The target is an EthD domain-containing protein from Pleosporineae.

Target sequence: MVLPYFTALVFGTMLPGLNLTQYADHYDNVHIPLVKSLTGPNFPAVHTRHYFGGNPAFVNASYPVDWNSMATMEFRDQAHALTFLNIIGQPAAKAKIEEDEHLFMAHAPRTVIVGTDGSVSWP

Starting antibody Fv, with each chain numbered sequentially: VH: QVQLVQSGAEVKKPGSSVKVSCKASGYDFTKDTLHWVRQAPGQGLEWMGIINLLYDVSYYNQRFKGRVTITADESTSTAYMELSSLRSEDTAVYYCARSYKTSQALLYWGQGTLVTVSS VL: DIVMTQTPLSLSVTPGQPASISCRSSQSLDVDLDNTPLHWYLQKPGQSPQLLIYKASERFSGVPDRFSGSGSGTDFTLKISRVEAEDVGVYYCMQSLLYPPTFGQGTKLEIK

Backbone model:
């Protein structure tokens, strides 16, 4: 059974000087609304953000990571994902996204396309 | 039109402090980050620190930690870099610079401020 | 810190001839396709640095097309297809992947 969605992962690194609360608040309450406004109905069906590296209790020195967040974008299908990527890639939209990203990200986030190649197990 | 205009050259004695200003215009100062970079005579470029103007937080190159302070005054659209306990090695041109989007390339540079430390 | 190493440190070029400057990083600068945080600056005599190339290969607006950037991973190159008198100055590469951002030592370009 293939995943019900077309999936992409986005890895972000926090701009120095911010704490994880500021990073997450900006991402959740400024960046995502901006992306929603630019993409309208073509925003991902689900956009999940996981934040890490700011709580010592969960950061294991044996497993260092270079990122402070991983977002999961789940699209209805490949066509939905390609439409979204095309919209945010347009010069005007890209400029607005990049202007906001420089306020809270240390560099451009890394996007990994998984597609439908993932697996899921149910009880 | 984005402009960064810095304060004038200064001559300082060892052990003193210097505070260089960088007045910004042509954009929303409160939605920006500003960098400070210095260049000793005949030498390369050295990054000193960044201020996030939206959150009013700064981060410094560890080589300067304890001696450099970067602040801003939103009402005058001016950022400041203060370097304390000056040494002759601190003789340099000091630049403020604004990054270009998420690339973090430094696009807009001030004209530079020469700080000379001599007894 | 990521160490940026430029070669050569000095170039003397006959006008109209090509020039090539290498920049090598102590670790990979790869982040995402077409978003490599490696930038090139020219500092003309008596001036502030000016951005030429960002993200390894993107020419900034108004930069002549005789300038081009390439590379990925740890190896990057700035090329000038035909050097002109106005190209004199010191060229710097800079990485912005990790803080602190770091610059190469600079490459001084002079006209023969």
């Amino acid at each position: 059974m293939v995943l019900p969605y077309f999936t992409a992962l986005v890895f972000g690194t926090m701009l120095p000087g911010l704490n994880l609360t500021q990073y997450a608040d900006h991402y959740d309450n400024v960046h995502i609304p901006l992306v929603k406004s630019l993409t309208g109905p073509n925003f991902p069906a689900v956009h999940t953000r996981h934040y890490f590296g700011g709580n010592p209790a969960f950061v294991n020195a044996s497993y260092p990571v270079d990122w402070n967040s991983m977002a999961t974008m789940e699209f209805r299908d490949q066509a939905h994902a390609l439409t979204f990527l095309n919209i945010i890639g347009q010069p005007a939209a890209k400029a607005k996204i990049e202007e906001d990203e420089h306020l809270f990200m240390a560099h451009a986030p890394r996007t990994v396309i998984v597609g439908t190649d993932g697996s899921v197990s149910w009880p | 039109q984005v402009q960064l205009v810095q304060s004038g050259a200064e001559v300082k004695k060892p052990g003193s402090s210097v505070k260089v200003s960088c007045k910004a215009s042509g954009y929303d100062f409160t939605k920006d980050t500003l960098h400070w970079v210095r260049q000793a005579p005949g030498q390369g470029l050295e990054w000193m620190g960044i201020i996030n103007l939206l959150y009013d937080v700064s981060y410094y190159n560890q080589r300067f930690k304890g001696r450099v302070t970067i602040t801003a005054d939103e009402s005058t659209s001016t950022a400041y870099m203060e370097l304390s306990s000056l040494r002759s090695e601190d003789t340099a041109v000091y630049y403020c610079a604004r990054s270009y989007k998420t690339s973090q390339a430094l696009l807009y540079w001030g004209q530079g401020t020469l700080v000379t430390v001599s007894s | 810190d990521i160490v940026m190493t430029q070669t050569p440190l000095s170039l003397s070029v006959t006008p109209g001839q090509p020039a090539s400057i290498s920049c090598r990083s102590s670790q990979s600068l790869d982040v995402d396709l077409d978003n490599t945080p490696l930038h090139w600056y020219l500092q003309k005599p008596g001036q502030s640095p000016q951005l030429l190339i960002y993200k390894a290969s993107e020419r900034f607006s108004g930069v002549p097309d005789r300038f081009s950037g390439s590379g990925s991973g740890t190896d990057f190159t700035l090329k000038i297809s035909r050097v002109e008198a106005e190209d004199v100055g010191v060229y710097y590469c800079m990485q912005s992947l990790l803080y602190p951002p770091t610059f190469g030592q600079g490459t001084k370009l002079e006209i023969k």

All structures and binding effects described here are computed predictions, not measurements.

## Trial 1: VL position 98

L to K at VL position 98 is predicted to make the binder stickier toward the target. The leucine, in CDR-L3, has no steady target contact, whereas the lysine forms a salt bridge with target D66. This new charge pair probably explains the gain, and the mutation enters the parent sequence, the best design so far.

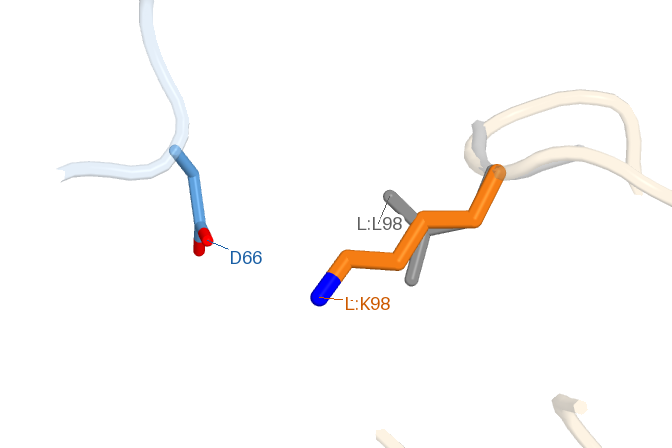
L to K at VL position 98 beside target D66, with the old side chain gray, the new one orange and the target residue blue. These views use one predicted model apiece and draw its polar contacts as dashes; the text counts only contacts that most of the models share.

## Trial 2: VL position 31

Changing V to D at VL position 31 hurts predicted binding and is dropped. In CDR-L1, the valine rests against target H107 and R110, and its backbone hydrogen-bonds to R110. Aspartate only grazes that arginine, while VH Q104 loses its hydrogen bond to the target M105 backbone and VL L97 loses contact with target H107. Nonpolar packing seems more useful here than an opposite charge.

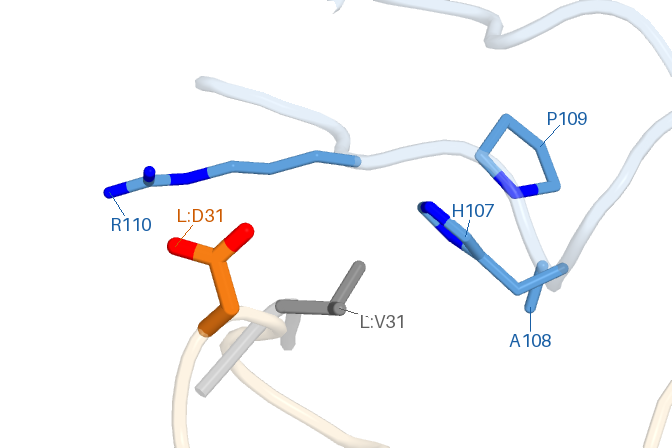
V to D at VL position 31, with target H107, A108, P109 and R110.

## Trial 3: VH position 57

The variant with V to L at VH position 57 is expected to bind far less avidly than the parent sequence. The CDR-H2 valine lies against target G17. With leucine, the complex cannot be modelled reliably, so its contacts are unknown. A close approach to glycine may leave no room for a longer side chain. Valine stays.

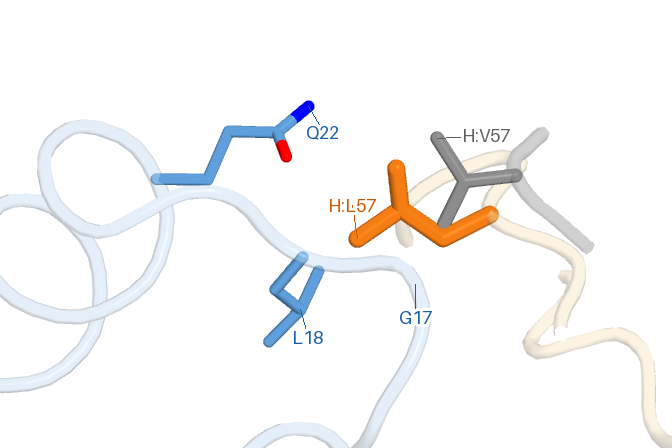
V to L at VH position 57, overlaid on the parent pose, with target G17, L18 and Q22.

## Trial 4: VH position 53

L to I at VH position 53 sends predicted binding down relative to the parent sequence. Neither residue at this CDR-H2 position touches the target steadily, so the contacts do not explain the loss. Leucine is retained.

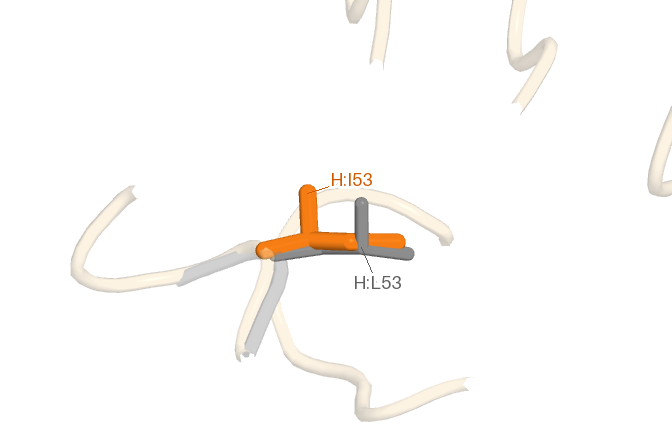
L to I at VH position 53, with no target residue near enough to draw.

## Trial 5: VH positions 55 and 57

Carrying Y to W at VH position 55 and V to I at VH position 57, the binder is predicted to be much weaker than the parent sequence. In CDR-H2, the tyrosine lies against target L18 and H26 and hydrogen-bonds to the latter, while the valine meets target G17. The variant has no dependable pose. Both replacements add bulk and tryptophan lacks the hydroxyl, but their effects cannot be separated. Neither is kept.

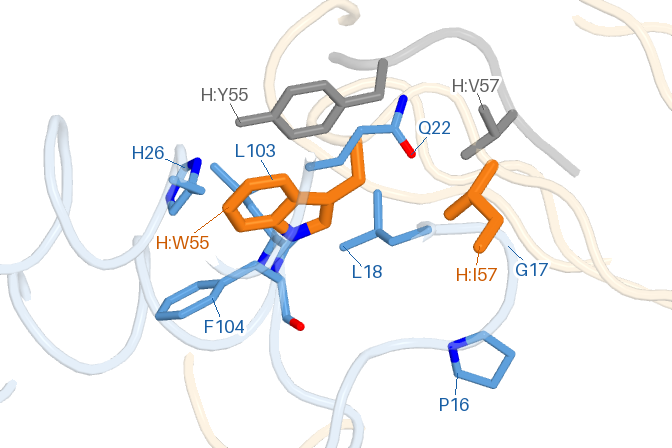
Y to W at VH position 55 and V to I at VH position 57, overlaid on the parent pose, with target residues including G17, L18 and H26.

## Trial 6: VH position 99

S to H at VH position 99 leaves the modelled binder about as sticky as the parent sequence. The CDR-H3 serine only brushes target H102, whereas histidine packs and hydrogen-bonds there. Neighbouring VH residues gain contacts with target A95 and H102, but VH T33 loses target H102, and VH K101 and T102 lose target E98. The gains and losses appear to cancel, and serine stays.

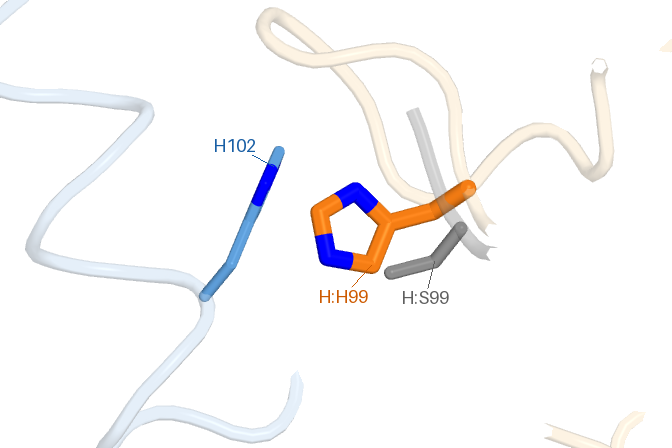
S to H at VH position 99, with target H102.

## Trial 7: VH position 102

The change of T to G at VH position 102 is roughly neutral for predicted binding and is not adopted. The CDR-H3 threonine leans on target E98, while glycine only skims target E98, E99 and H102. VH Y55 gains contact with target Q22, but VH K101 loses target E98 and VH Q104 loses its bond to the target M105 backbone. The threonine side chain seems to add little overall.

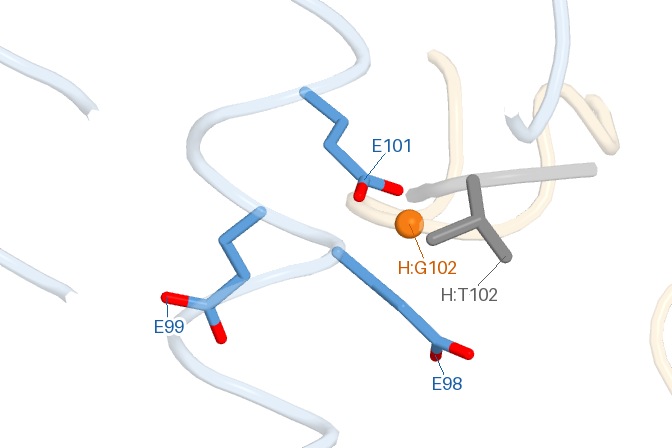
T to G at VH position 102, with target E98, E99 and E101.

## Trial 8: VH position 50

With I to L at VH position 50, the variant is expected to bind less avidly than the parent sequence. A marginal CDR-H2 contact moves from target L15 to P16, and VH T33 no longer rests on target H102. The different branching may unsettle nearby packing, and isoleucine remains.

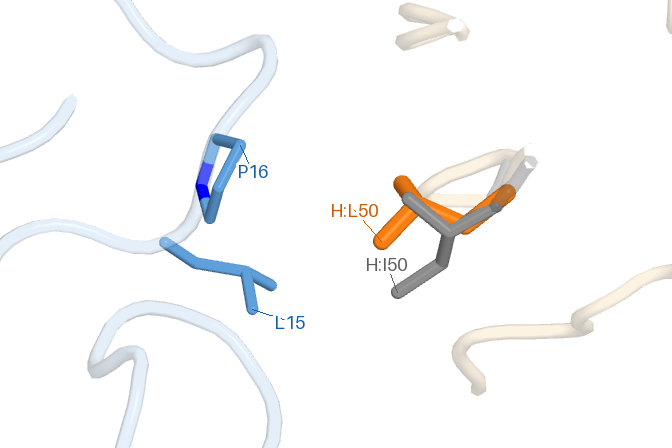
I to L at VH position 50, with target L15 and P16.

## Trial 9: VL position 99

Y to E at VL position 99 takes computed binding far below that of the parent sequence. The CDR-L3 tyrosine covers target P16 and A106, and the glutamate variant cannot be placed with confidence. A charged group is plausibly a poor substitute for a ring against these nonpolar residues. The mutation is discarded.

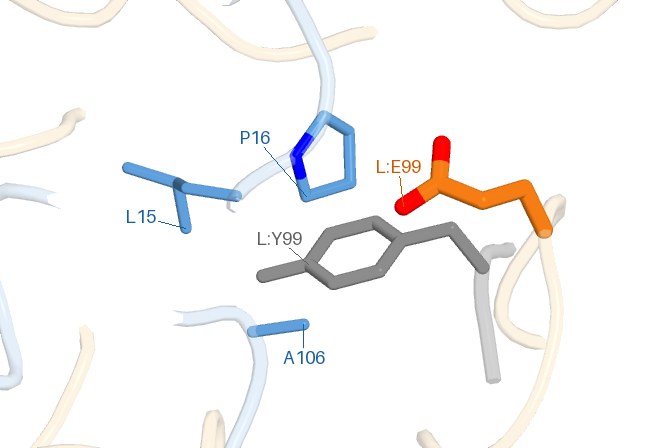
Y to E at VL position 99, with target L15, P16 and A106.

## Trial 10: VH position 52

Carrying N to Q at VH position 52, the design is predicted to be a far weaker binder than the parent sequence. The CDR-H2 asparagine hydrogen-bonds to the backbone of target L103, and no trustworthy complex emerges with glutamine. The amide is preserved but sits one carbon farther out, which suggests that exact reach matters. Asparagine stays.

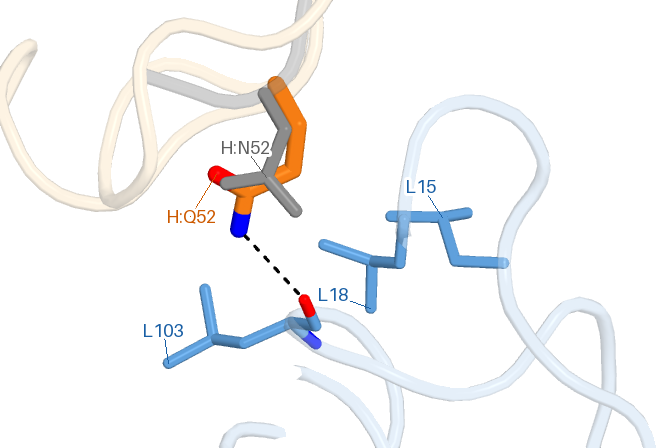
N to Q at VH position 52, with target L15, L18 and L103.

## Trial 11: VH position 102

T to N at VH position 102 renders the binder stickier in the prediction. Threonine simply rests on target E98. Asparagine keeps that contact, adds packing against target A108 and hydrogen-bonds to target E101, while its backbone bonds to the backbones of E98 and A108. VH I50 also gains contact with target L15, and VH K101 with target A95. The added hydrogen bonds likely supply what threonine and glycine lack, and the mutation joins the parent sequence.

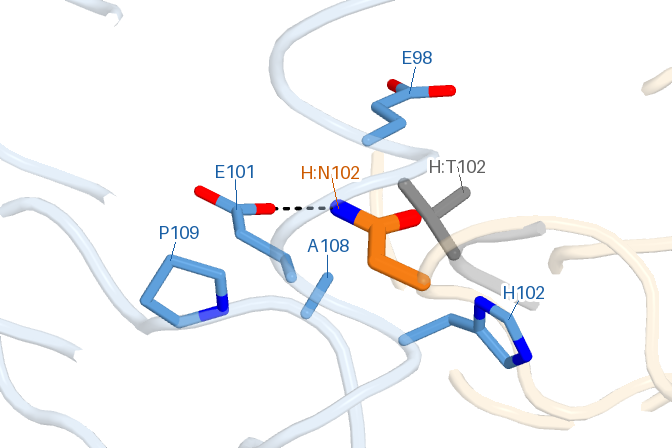
T to N at VH position 102, with target E98, E101, H102, A108 and P109.

## Trial 12: VH positions 59 and 102

Combining Y to L at VH position 59 with N to Y at VH position 102 greatly hurts predicted binding. In the parent sequence, VH Y59 in CDR-H2 sits against target P16, and VH N102 bonds to target E98, E101 and A108. The variant's placement is too uncertain to give contacts. Losing the ring on proline, crowding the CDR-H3 hydrogen bonds, or both could be responsible. Both mutations are dropped.

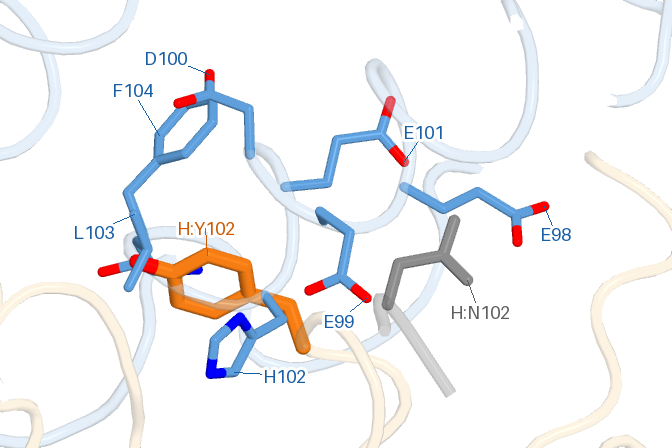
N to Y at VH position 102, overlaid on the parent pose, with target E98 through F104.

## Trial 13: VH position 100

The variant with Y to K at VH position 100 is expected to bind about as well as the parent sequence. The CDR-H3 tyrosine has no consistent target partner. Lysine reaches target E99, and the VH S99 backbone gains a hydrogen bond to target H102, but VH K101 loses target A95, E98 and E99. One lysine seems merely to take over from another at this acidic patch, and tyrosine is retained.

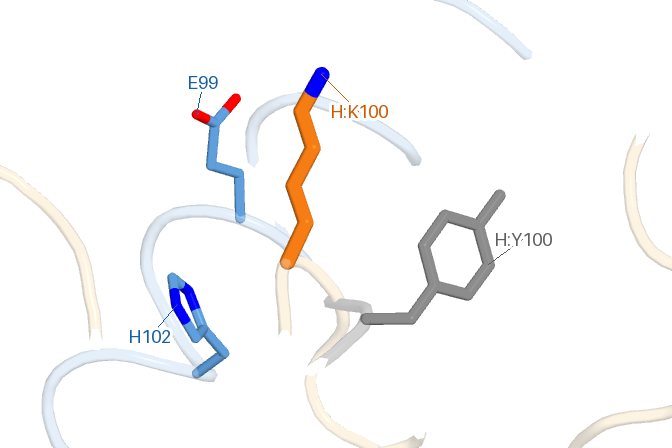
Y to K at VH position 100, with target E99 and H102.

## Trial 14: VH positions 33 and 101

T to I at VH position 33 with K to G at VH position 101 brings predicted binding up relative to the parent sequence. In CDR-H1, threonine contacts only target H102, while isoleucine also reaches the nonpolar target L15 and L103. In CDR-H3, glycine gives up the lysine's packing against target A95, E98 and E99, and only grazes E98 and H102.

Elsewhere, VH L54 meets target L103, VH V57 meets target L18, and the VH S99 backbone bonds to target H102. VH N102 loses its backbone bond to target E98, and VL Y99 loses target A106. Better hydrophobic packing may outweigh these losses, though neither mutation is tested alone. Both are carried forward.

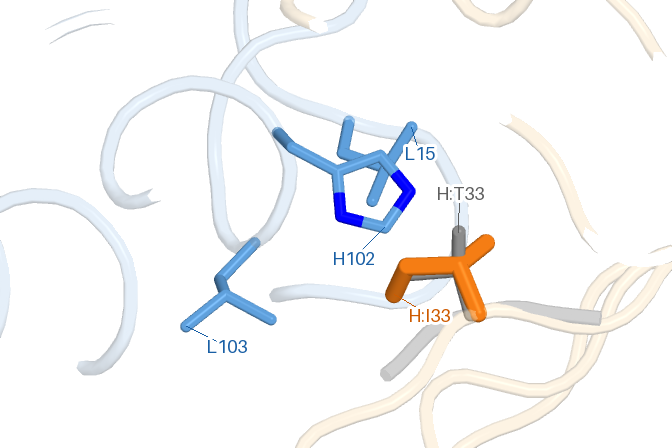
T to I at VH position 33, with target L15, H102 and L103.

## Trial 15: VL position 32

Carrying D to R at VL position 32, the binder is computed to be weaker than the parent sequence. The CDR-L1 aspartate lies against target R110 and hydrogen-bonds to the target T111 backbone. Arginine loses that bond and makes only glancing contact with target P109, R110 and T111, perhaps because it is longer and repelled by R110. Aspartate stays.

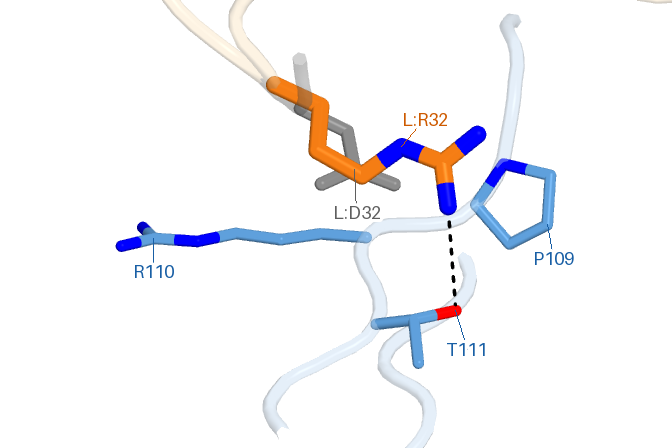
D to R at VL position 32, with target P109, R110 and T111.

## The resulting design

The best design overall comes from trial 14 and is predicted to bind far better than the start, with a confidently modelled interface. It carries L to K at VL position 98 and, in VH, T to I at position 33, K to G at position 101 and T to N at position 102.

Final sequence: VH: QVQLVQSGAEVKKPGSSVKVSCKASGYDFTKDILHWVRQAPGQGLEWMGIINLLYDVSYYNQRFKGRVTITADESTSTAYMELSSLRSEDTAVYYCARSYGNSQALLYWGQGTLVTVSS VL: DIVMTQTPLSLSVTPGQPASISCRSSQSLDVDLDNTPLHWYLQKPGQSPQLLIYKASERFSGVPDRFSGSGSGTDFTLKISRVEAEDVGVYYCMQSLKYPPTFGQGTKLEIK

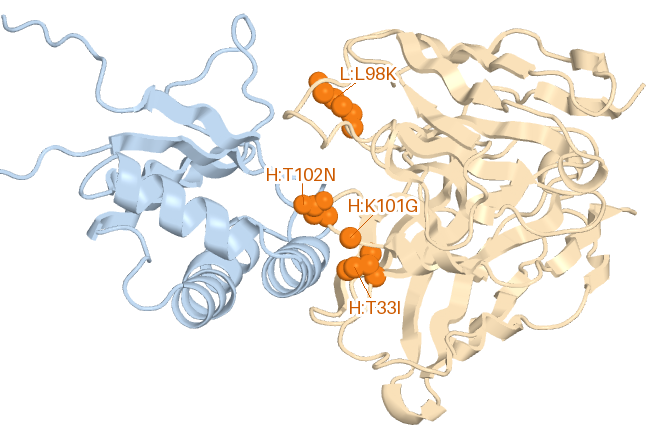
The whole final complex, with the target pale blue, the binder pale orange and side chains that differ from the start as orange spheres.

## What the predictions favor

Around target L15 to L18 and L103, the predictions favor closely fitted nonpolar and aromatic side chains: VH I50, VH V57 and VL Y99. VH I33, Y55 and Y59 also cover this surface, although they are tested only in paired mutations.

Polar contacts appear to need the proper reach. The favored residues are VH N52 for the target L103 backbone, VH N102 for target E101 and A108, and VL D32 for the target T111 backbone. Lysine at VL position 98 suits target D66, while a small nonpolar residue at VL position 31 suits target H107 and R110.

The predictions argue against lengthening VH N52 or V57, swapping leucine and isoleucine at VH positions 50 or 53, placing an acid at VL positions 31 or 99, and placing arginine at VL position 32. New CDR-H3 contacts that merely displace existing ones bring no clear predicted gain.